# Designing a minibinder for the small subunit of acetolactate synthase

An exposed β-strand edge poses an awkward chemical problem. Its backbone offers hydrogen bonds to almost any strand that lines up with it, so a selective partner must also suit the surrounding side chains. On the small subunit of acetolactate synthase, the site combines such edges with neighboring helices, and it mixes greasy patches with small polar groups and charges of both signs.

The target sequence is: MSRHVLSVLVENEPGVLSRISGLFSGRGFNIESLNVGPTLERDVSLMTISTSAPEVIIEQIIKQLRKLVTVIKVVDMNEHKAVEREMVLVKVSAMDTSRAEILRIVDIFRCKVVDVAADELTIEATGNRDKVGAIIDLLRRFGIKEIARTGTVALKRSMQ

The starting binder, 64 residues long, is: GSSTEYLDNQKELMKFLVELFETGLVKALSVGRYAKTEEEYNLPADEAKWPVNITYKTEEERRR

Co-folded model of the target and the binder:
Amino acid sequence: MSRHVLSVLVENEPGVLSRISGLFSGRGFNIESLNVGPTLERDVSLMTISTSAPEVIIEQIIKQLRKLVTVIKVVDMNEHKAVEREMVLVKVSAMDTSRAEILRIVDIFRCKVVDVAADELTIEATGNRDKVGAIIDLLRRFGIKEIARTGTVALKRSMQ
Amino acid sequence: GSSTEYLDNQKELMKFLVELFETGLVKALSVGRYAKTEEEYNLPADEAKWPVNITYKTEEERRR
Repeated sequence: MSRHVLSVLVENEPGVLSRISGLFSGRGFNIESLNVGPTLERDVSLMTISTSAPEVIIEQIIKQLRKLVTVIKVVDMNEHKAVEREMVLVKVSAMDTSRAEILRIVDIFRCKVVDVAADELTIEATGNRDKVGAIIDLLRRFGIKEIARTGTVALKRSMQ
Repeated sequence: GSSTEYLDNQKELMKFLVELFETGLVKALSVGRYAKTEEEYNLPADEAKWPVNITYKTEEERRR
């Protein structure tokens, strides 16, 4: 069981994304996040899928994606140096006795306070999975009230 | 336009995505994670809540 980030470049014809989604729906693996958006090329979209599955299952998925005529390229970001980012919003209990420590954590990790109330703070953090996980872990002891995470986007790093 | 839908497990999430993409109206989409408590956040994927944020094509984009 390991985490993979797959980048799928597709011609966005009617029904293409439905066919790709259908490949995943019956296979019994879970997605952790999905992002789909247009590229600079007309009629081409990029799909970024984050998932955890056995290596055999990941290999099968990649092979099946590559068989699709409308799929231009499939990249397993685990095979490359990549930049990965996701954003999280975390609502934490922030009583008078803990507020200063929470703000210190926010400052150290270069997060943002995006909402303030008498007994809670909402914190925005953006980063790779390790940074986002670390900030969530540090905030646990104060009492996490609510979490919303986007999904992962990723690009291969430039040479140099 | 845009909308957000919340799916209660992976099976319903995948069914929704297949049906959604069949419309041909999606410009952009994201699937993330949502929880009301730390315990809910630690639930396995089959019990987790999956928000889907959807951006639809404009009328001009549909006329291609």

The binder's second strand pairs with the target backbone at L34 and V36, and again at I147 and R149. Its first helix lies along the target helix bearing S18 and S21, while its second sits by target I136 and R140.

Every structure and change in binding here is computed from modelled interfaces, not measured. Each variant is built on the running best, and replacements always refer to binder residues.

## The first helix and the pairing strand

The variant combining V18P and A35S is predicted to lose binding strength against the starting design. In the first helix, binder V18 rests against target S21 and makes a backbone hydrogen bond to target S18. Proline loses that bond and only grazes the serines, while the new serine in the pairing strand keeps the backbone bond to target I147. Proline's tendency to distort helices is a plausible cause, but either replacement could be responsible, and neither is kept.

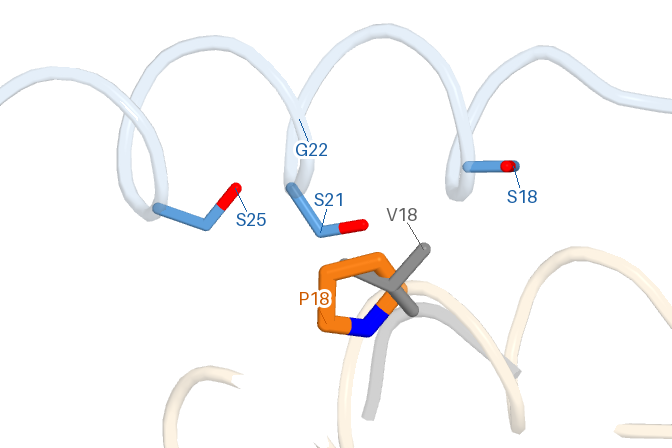
V18P beside target S18, S21, G22 and S25, with the old side chain in gray, the new one in orange and target residues in blue. Here and below, any dashes link polar atoms that lie close in one sampled model; only those that persist from model to model count as bonds in the text.

The predicted effect of A35G on binding is favorable. Glycine preserves the backbone bond to target I147. Elsewhere, binder S30 gains a hydrogen bond to target N35 and binder E38 reaches target I144, although binder L17 loses touch with target L34. Removing the methyl group may give the strand room or flexibility to settle. This variant becomes the running best.

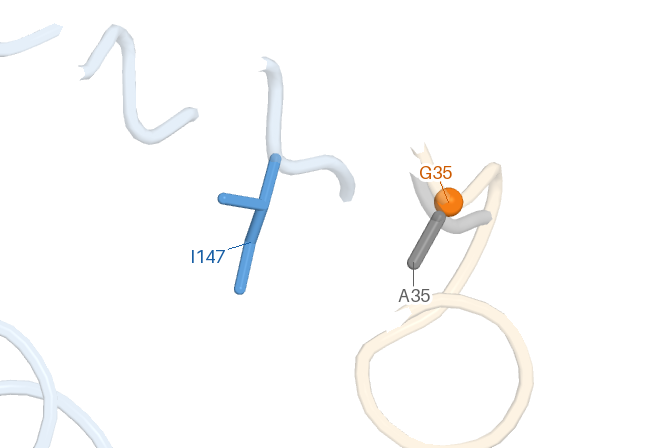
A35G in the binder's pairing strand, next to target I147.

With R33Q and E38R together, modelled binding trails far behind the running best. Glutamine retains the strand's backbone bond to target R149 and adds a hydrogen bond to the backbone of target E32. In the second helix, however, binder E38 gives up its salt bridge to target R140, and the incoming arginine finds no stable partner. Charge repulsion is a likely explanation, though this pair cannot separate the replacements. Both are dropped.

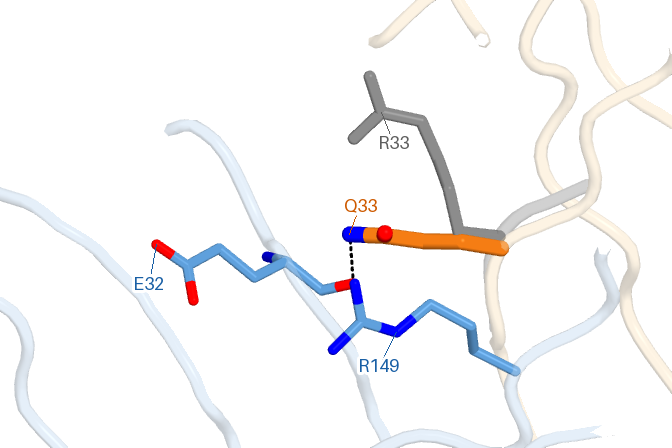
R33Q shown with target E32 and R149.

## Aromatic side chains in the helix and strands

Pairing F21E with W50R greatly weakens the predicted interaction. In the running best, binder F21 lies against target L17, S18 and V36, and binder W50, in the third strand, leans on target E32. The variant cannot be placed reliably on the target, so its new contacts are unknown. Putting a carboxylate into a largely nonpolar patch should be costly, but the arginine may contribute too. Neither is carried forward.

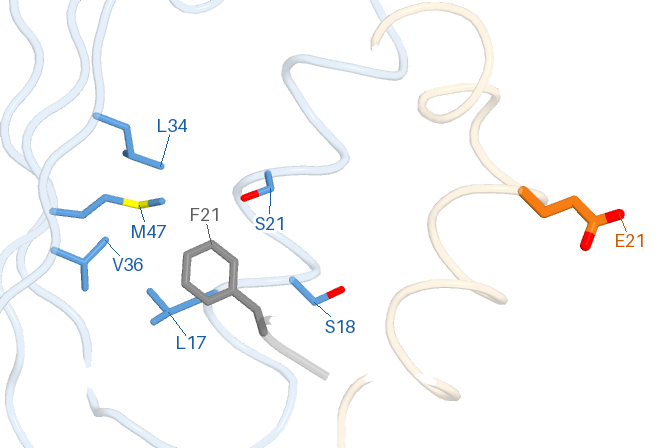
F21E, with the variant overlaid on the earlier design's pose, among target L17, S18, S21, L34, V36 and M47.

For the variant carrying W50F and P51Q, the computed result is a gain in binding. The smaller ring only brushes target I31 and E32, and glutamine comes lightly against target A148, where proline has no lasting contact. Binder S30 also gains a hydrogen bond to the backbone of target T150, while binder E38 slips off target I144. The benefit may be indirect, and it cannot be assigned to either replacement alone. Both join A35G in the running best.

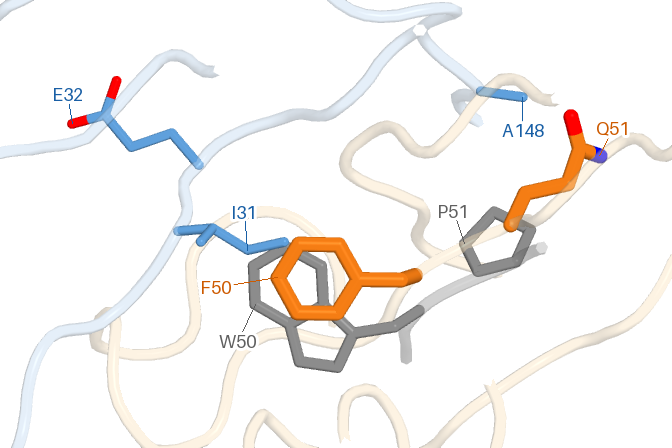
W50F and P51Q near target I31, E32 and A148.

The V31Y variant loses a great deal of predicted strength against the running best. Binder V31 sits in the pairing strand, touching target L34 and bonding to its backbone. Tyrosine keeps these interactions and extends to target I31 and S33, but binder Q10 loses its packing against target I31, and binder S30 loses its hydrogen bond to target N35. The large ring may push its neighbors out of place, at a cost its new contacts do not repay. Valine stays.

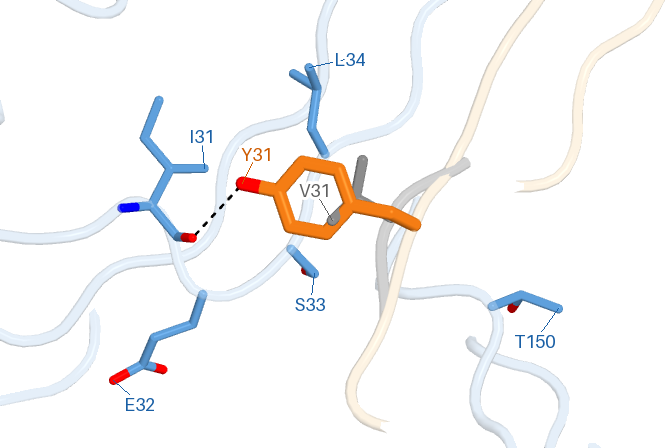
V31Y with target I31, E32, S33, L34 and T150.

## The second helix

The modelled effect of E38Y is roughly neutral. Glutamate's salt bridge with target R140 disappears, and tyrosine instead lies against target I136, R140 and I144. Nonpolar contact with the isoleucines and the arginine's long side chain may compensate for the lost charge pairing. With no clear advantage to tyrosine, the running best keeps E38.

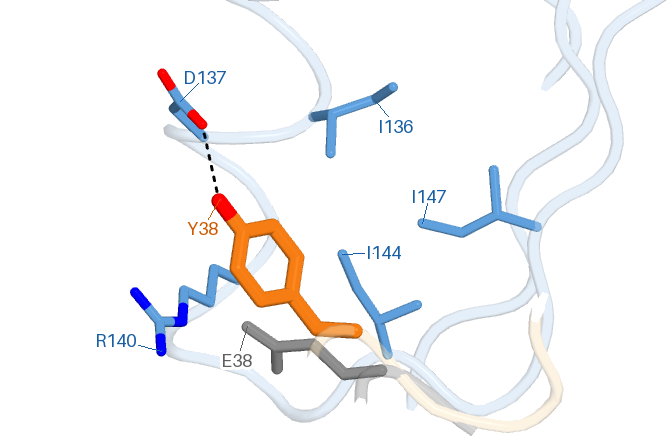
E38Y among target I136, D137, R140, I144 and I147.

With E38R alone, predicted binding falls far short of the running best. The salt bridge is again lost, but arginine only skims target R140 and I144, and binder S30 loses its hydrogen bonds to target N35 and T150. Since tyrosine manages without the bridge, the likely trouble is a positive charge facing target R140 with little packing to offset it. The replacement is discarded.

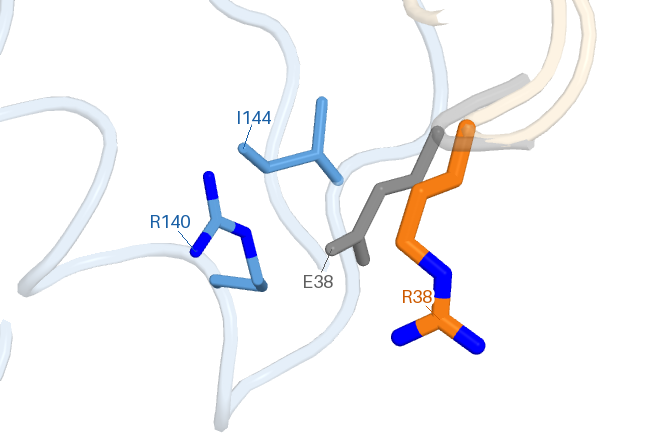
E38R next to target R140 and I144.

## Lighter contacts around the interface

F50M leaves the predicted interaction essentially alone. Methionine makes the same glancing contact with target I31 and E32 as phenylalanine, which suggests that a flexible nonpolar side chain serves about as well as a ring here. The running best retains F50.

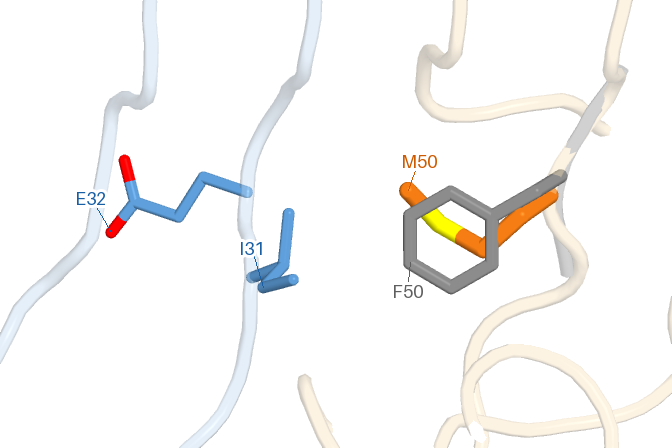
F50M beside target I31 and E32.

For S3E combined with D46E, the computed result is parity with the running best. Binder position 3, in the first strand, has no persistent contact with the target as either residue. Binder D46, in a loop, has only a faint contact with target N30, which glutamate loses. Both positions seem to contribute little, and neither replacement is adopted.

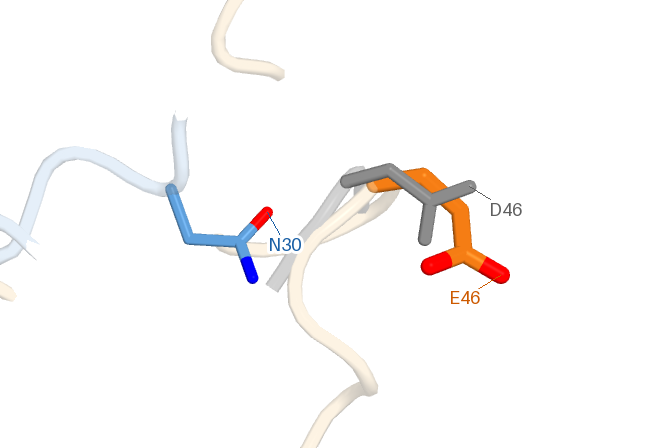
D46E in a binder loop, shown with target N30.

The variant with V18A and A45D keeps about the predicted strength of the running best. Alanine touches target S18 more lightly than valine does, while binder F21 and E22 pick up contacts with target S21 and S18, respectively, perhaps making up the difference. At loop position 45, aspartate grazes target N30 just as alanine does. The running best is unchanged.

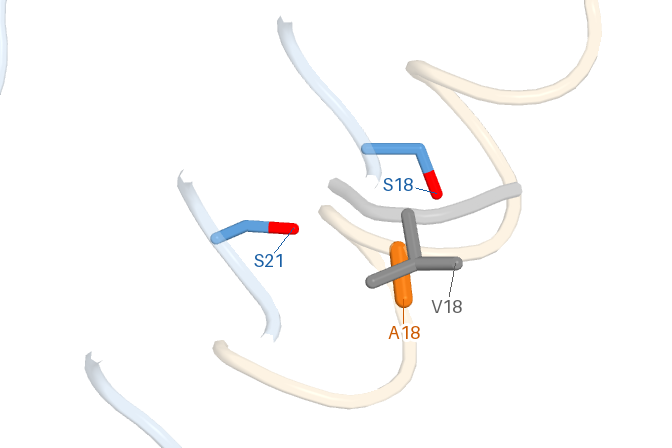
V18A facing target S18 and S21.

## Along the second helix and the strands

N42D has a favorable effect on predicted binding. In the second helix, binder N42 scarcely reaches target R140, whereas aspartate forms a salt bridge with it. Binder E38 also regains contact with target I144, and the backbone of binder V18 bonds to target S18. Asparagine and aspartate are nearly the same size, so the gain probably comes from extra negative charge beside the arginine. N42D enters the running best.

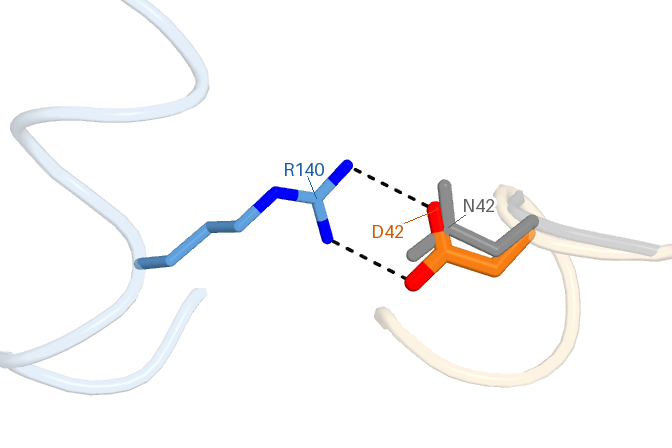
N42D shown with target R140.

Modelled binding by the variant with V31I and Q51E trails that of the running best. Isoleucine keeps valine's backbone bond and side-chain contact with target L34, and glutamate stays at the fringe of target A148. Elsewhere, some contacts appear, but binder L29 parts from target L34 and binder M14 from target S25. These mixed shifts do not clearly explain the loss or single out either replacement. Both are set aside.

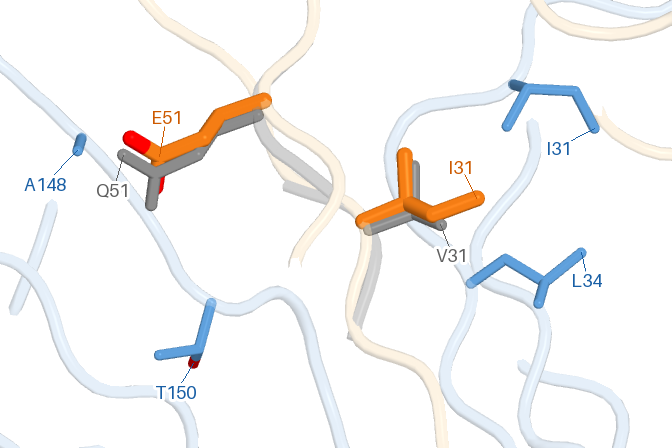
V31I and Q51E with target I31, L34, A148 and T150.

Together, Y34F and D42A weaken the predicted interaction. Phenylalanine still lies against target E146 and A148, but it lacks the hydroxyl that lets tyrosine hydrogen bond to that glutamate. Alanine gives up the salt bridge to target R140. Each replacement removes a polar interaction, so their shares of the loss are unknown. The binder keeps Y34 and D42.

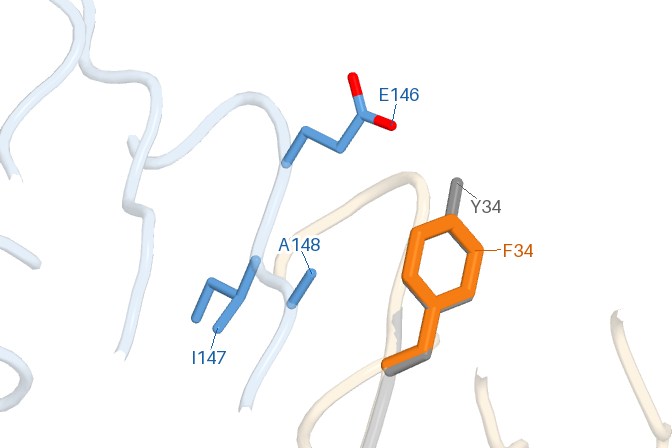
Y34F alongside target E146, I147 and A148.

## The first helix and the third strand

For V18S, computed binding is on a par with the running best. The backbone bond to target S18 remains, and the new serine trades valine's contact with target S21 for a side-chain hydrogen bond to target S18. This serine-rich surface appears to accept small polar and nonpolar partners alike. Valine is retained.

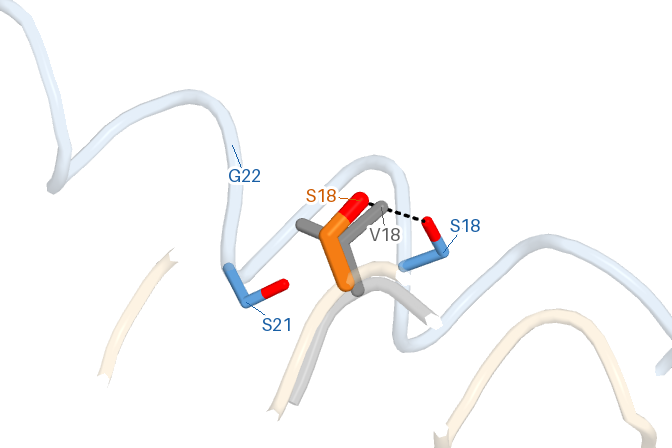
V18S near target S18, S21 and G22.

The F50K variant loses predicted strength against the running best. Lysine exchanges the ring's light contact with target I31 and E32 for a hydrogen bond to the backbone of target I31. Meanwhile, binder E38 and Y41 lose their packing against target I144 and I136, respectively. The new bond may not cover the cost of drawing a charged group partly out of water and loosening the second helix's contacts. Phenylalanine stays.

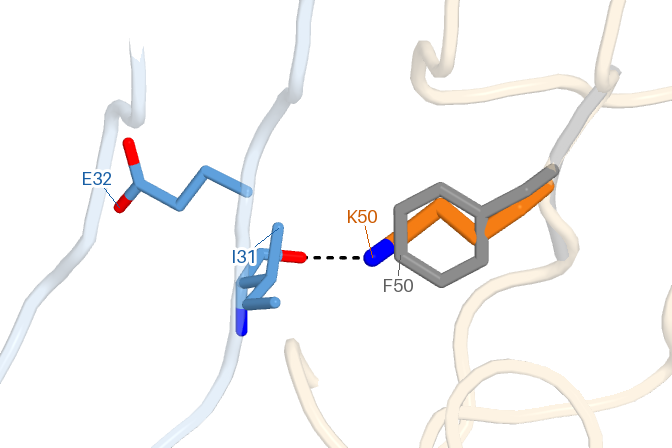
F50K beside target I31 and E32.

## The whole interface

The best design overall carries A35G, N42D, W50F and P51Q. It is predicted to bind far better than the starting design, and its interface is modelled with confidence.

Its sequence is: GSSTEYLDNQKELMKFLVELFETGLVKALSVGRYGKTEEEYDLPADEAKFQVNITYKTEEERRR

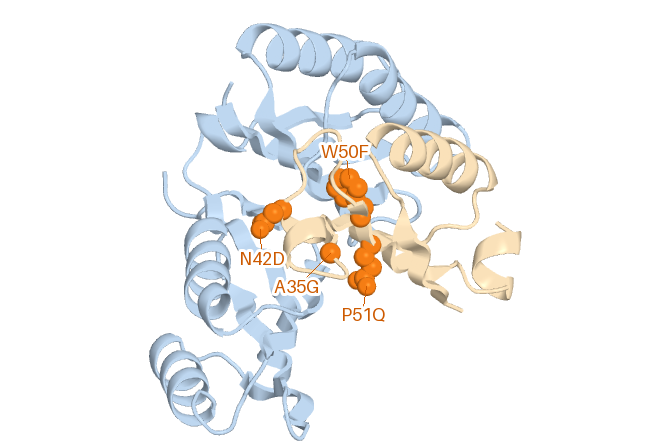
The final complex, with the target in pale blue, the binder in pale orange and side chains that differ from the start as orange spheres.

The predictions favor a binder built around backbone pairing, with its L29, V31, R33 and G35 bonded to target V36, L34, R149 and I147. Compact residues suit positions 31 and 35: valine far outperforms tyrosine at the first, and glycine beats alanine at the second. Binder S30 and Y34 supply hydroxyls to target N35 and E146. In the first helix, nonpolar L13, M14 and F21 cover target I31, F24 and L17, while position 18 accepts several small side chains. Proline at 18 and glutamate at 21 are suspect, though each is tested only in a pair.

Around target R140, the predictions favor acidic side chains at binder positions 38 and 42, with binder Y41 lying across target I136, I147 and R149. Tyrosine is an acceptable alternative at 38, and position 50 does about equally well with phenylalanine or methionine. The clearest things to avoid are a bulky ring at binder position 31 and a positive charge at 38 or 50.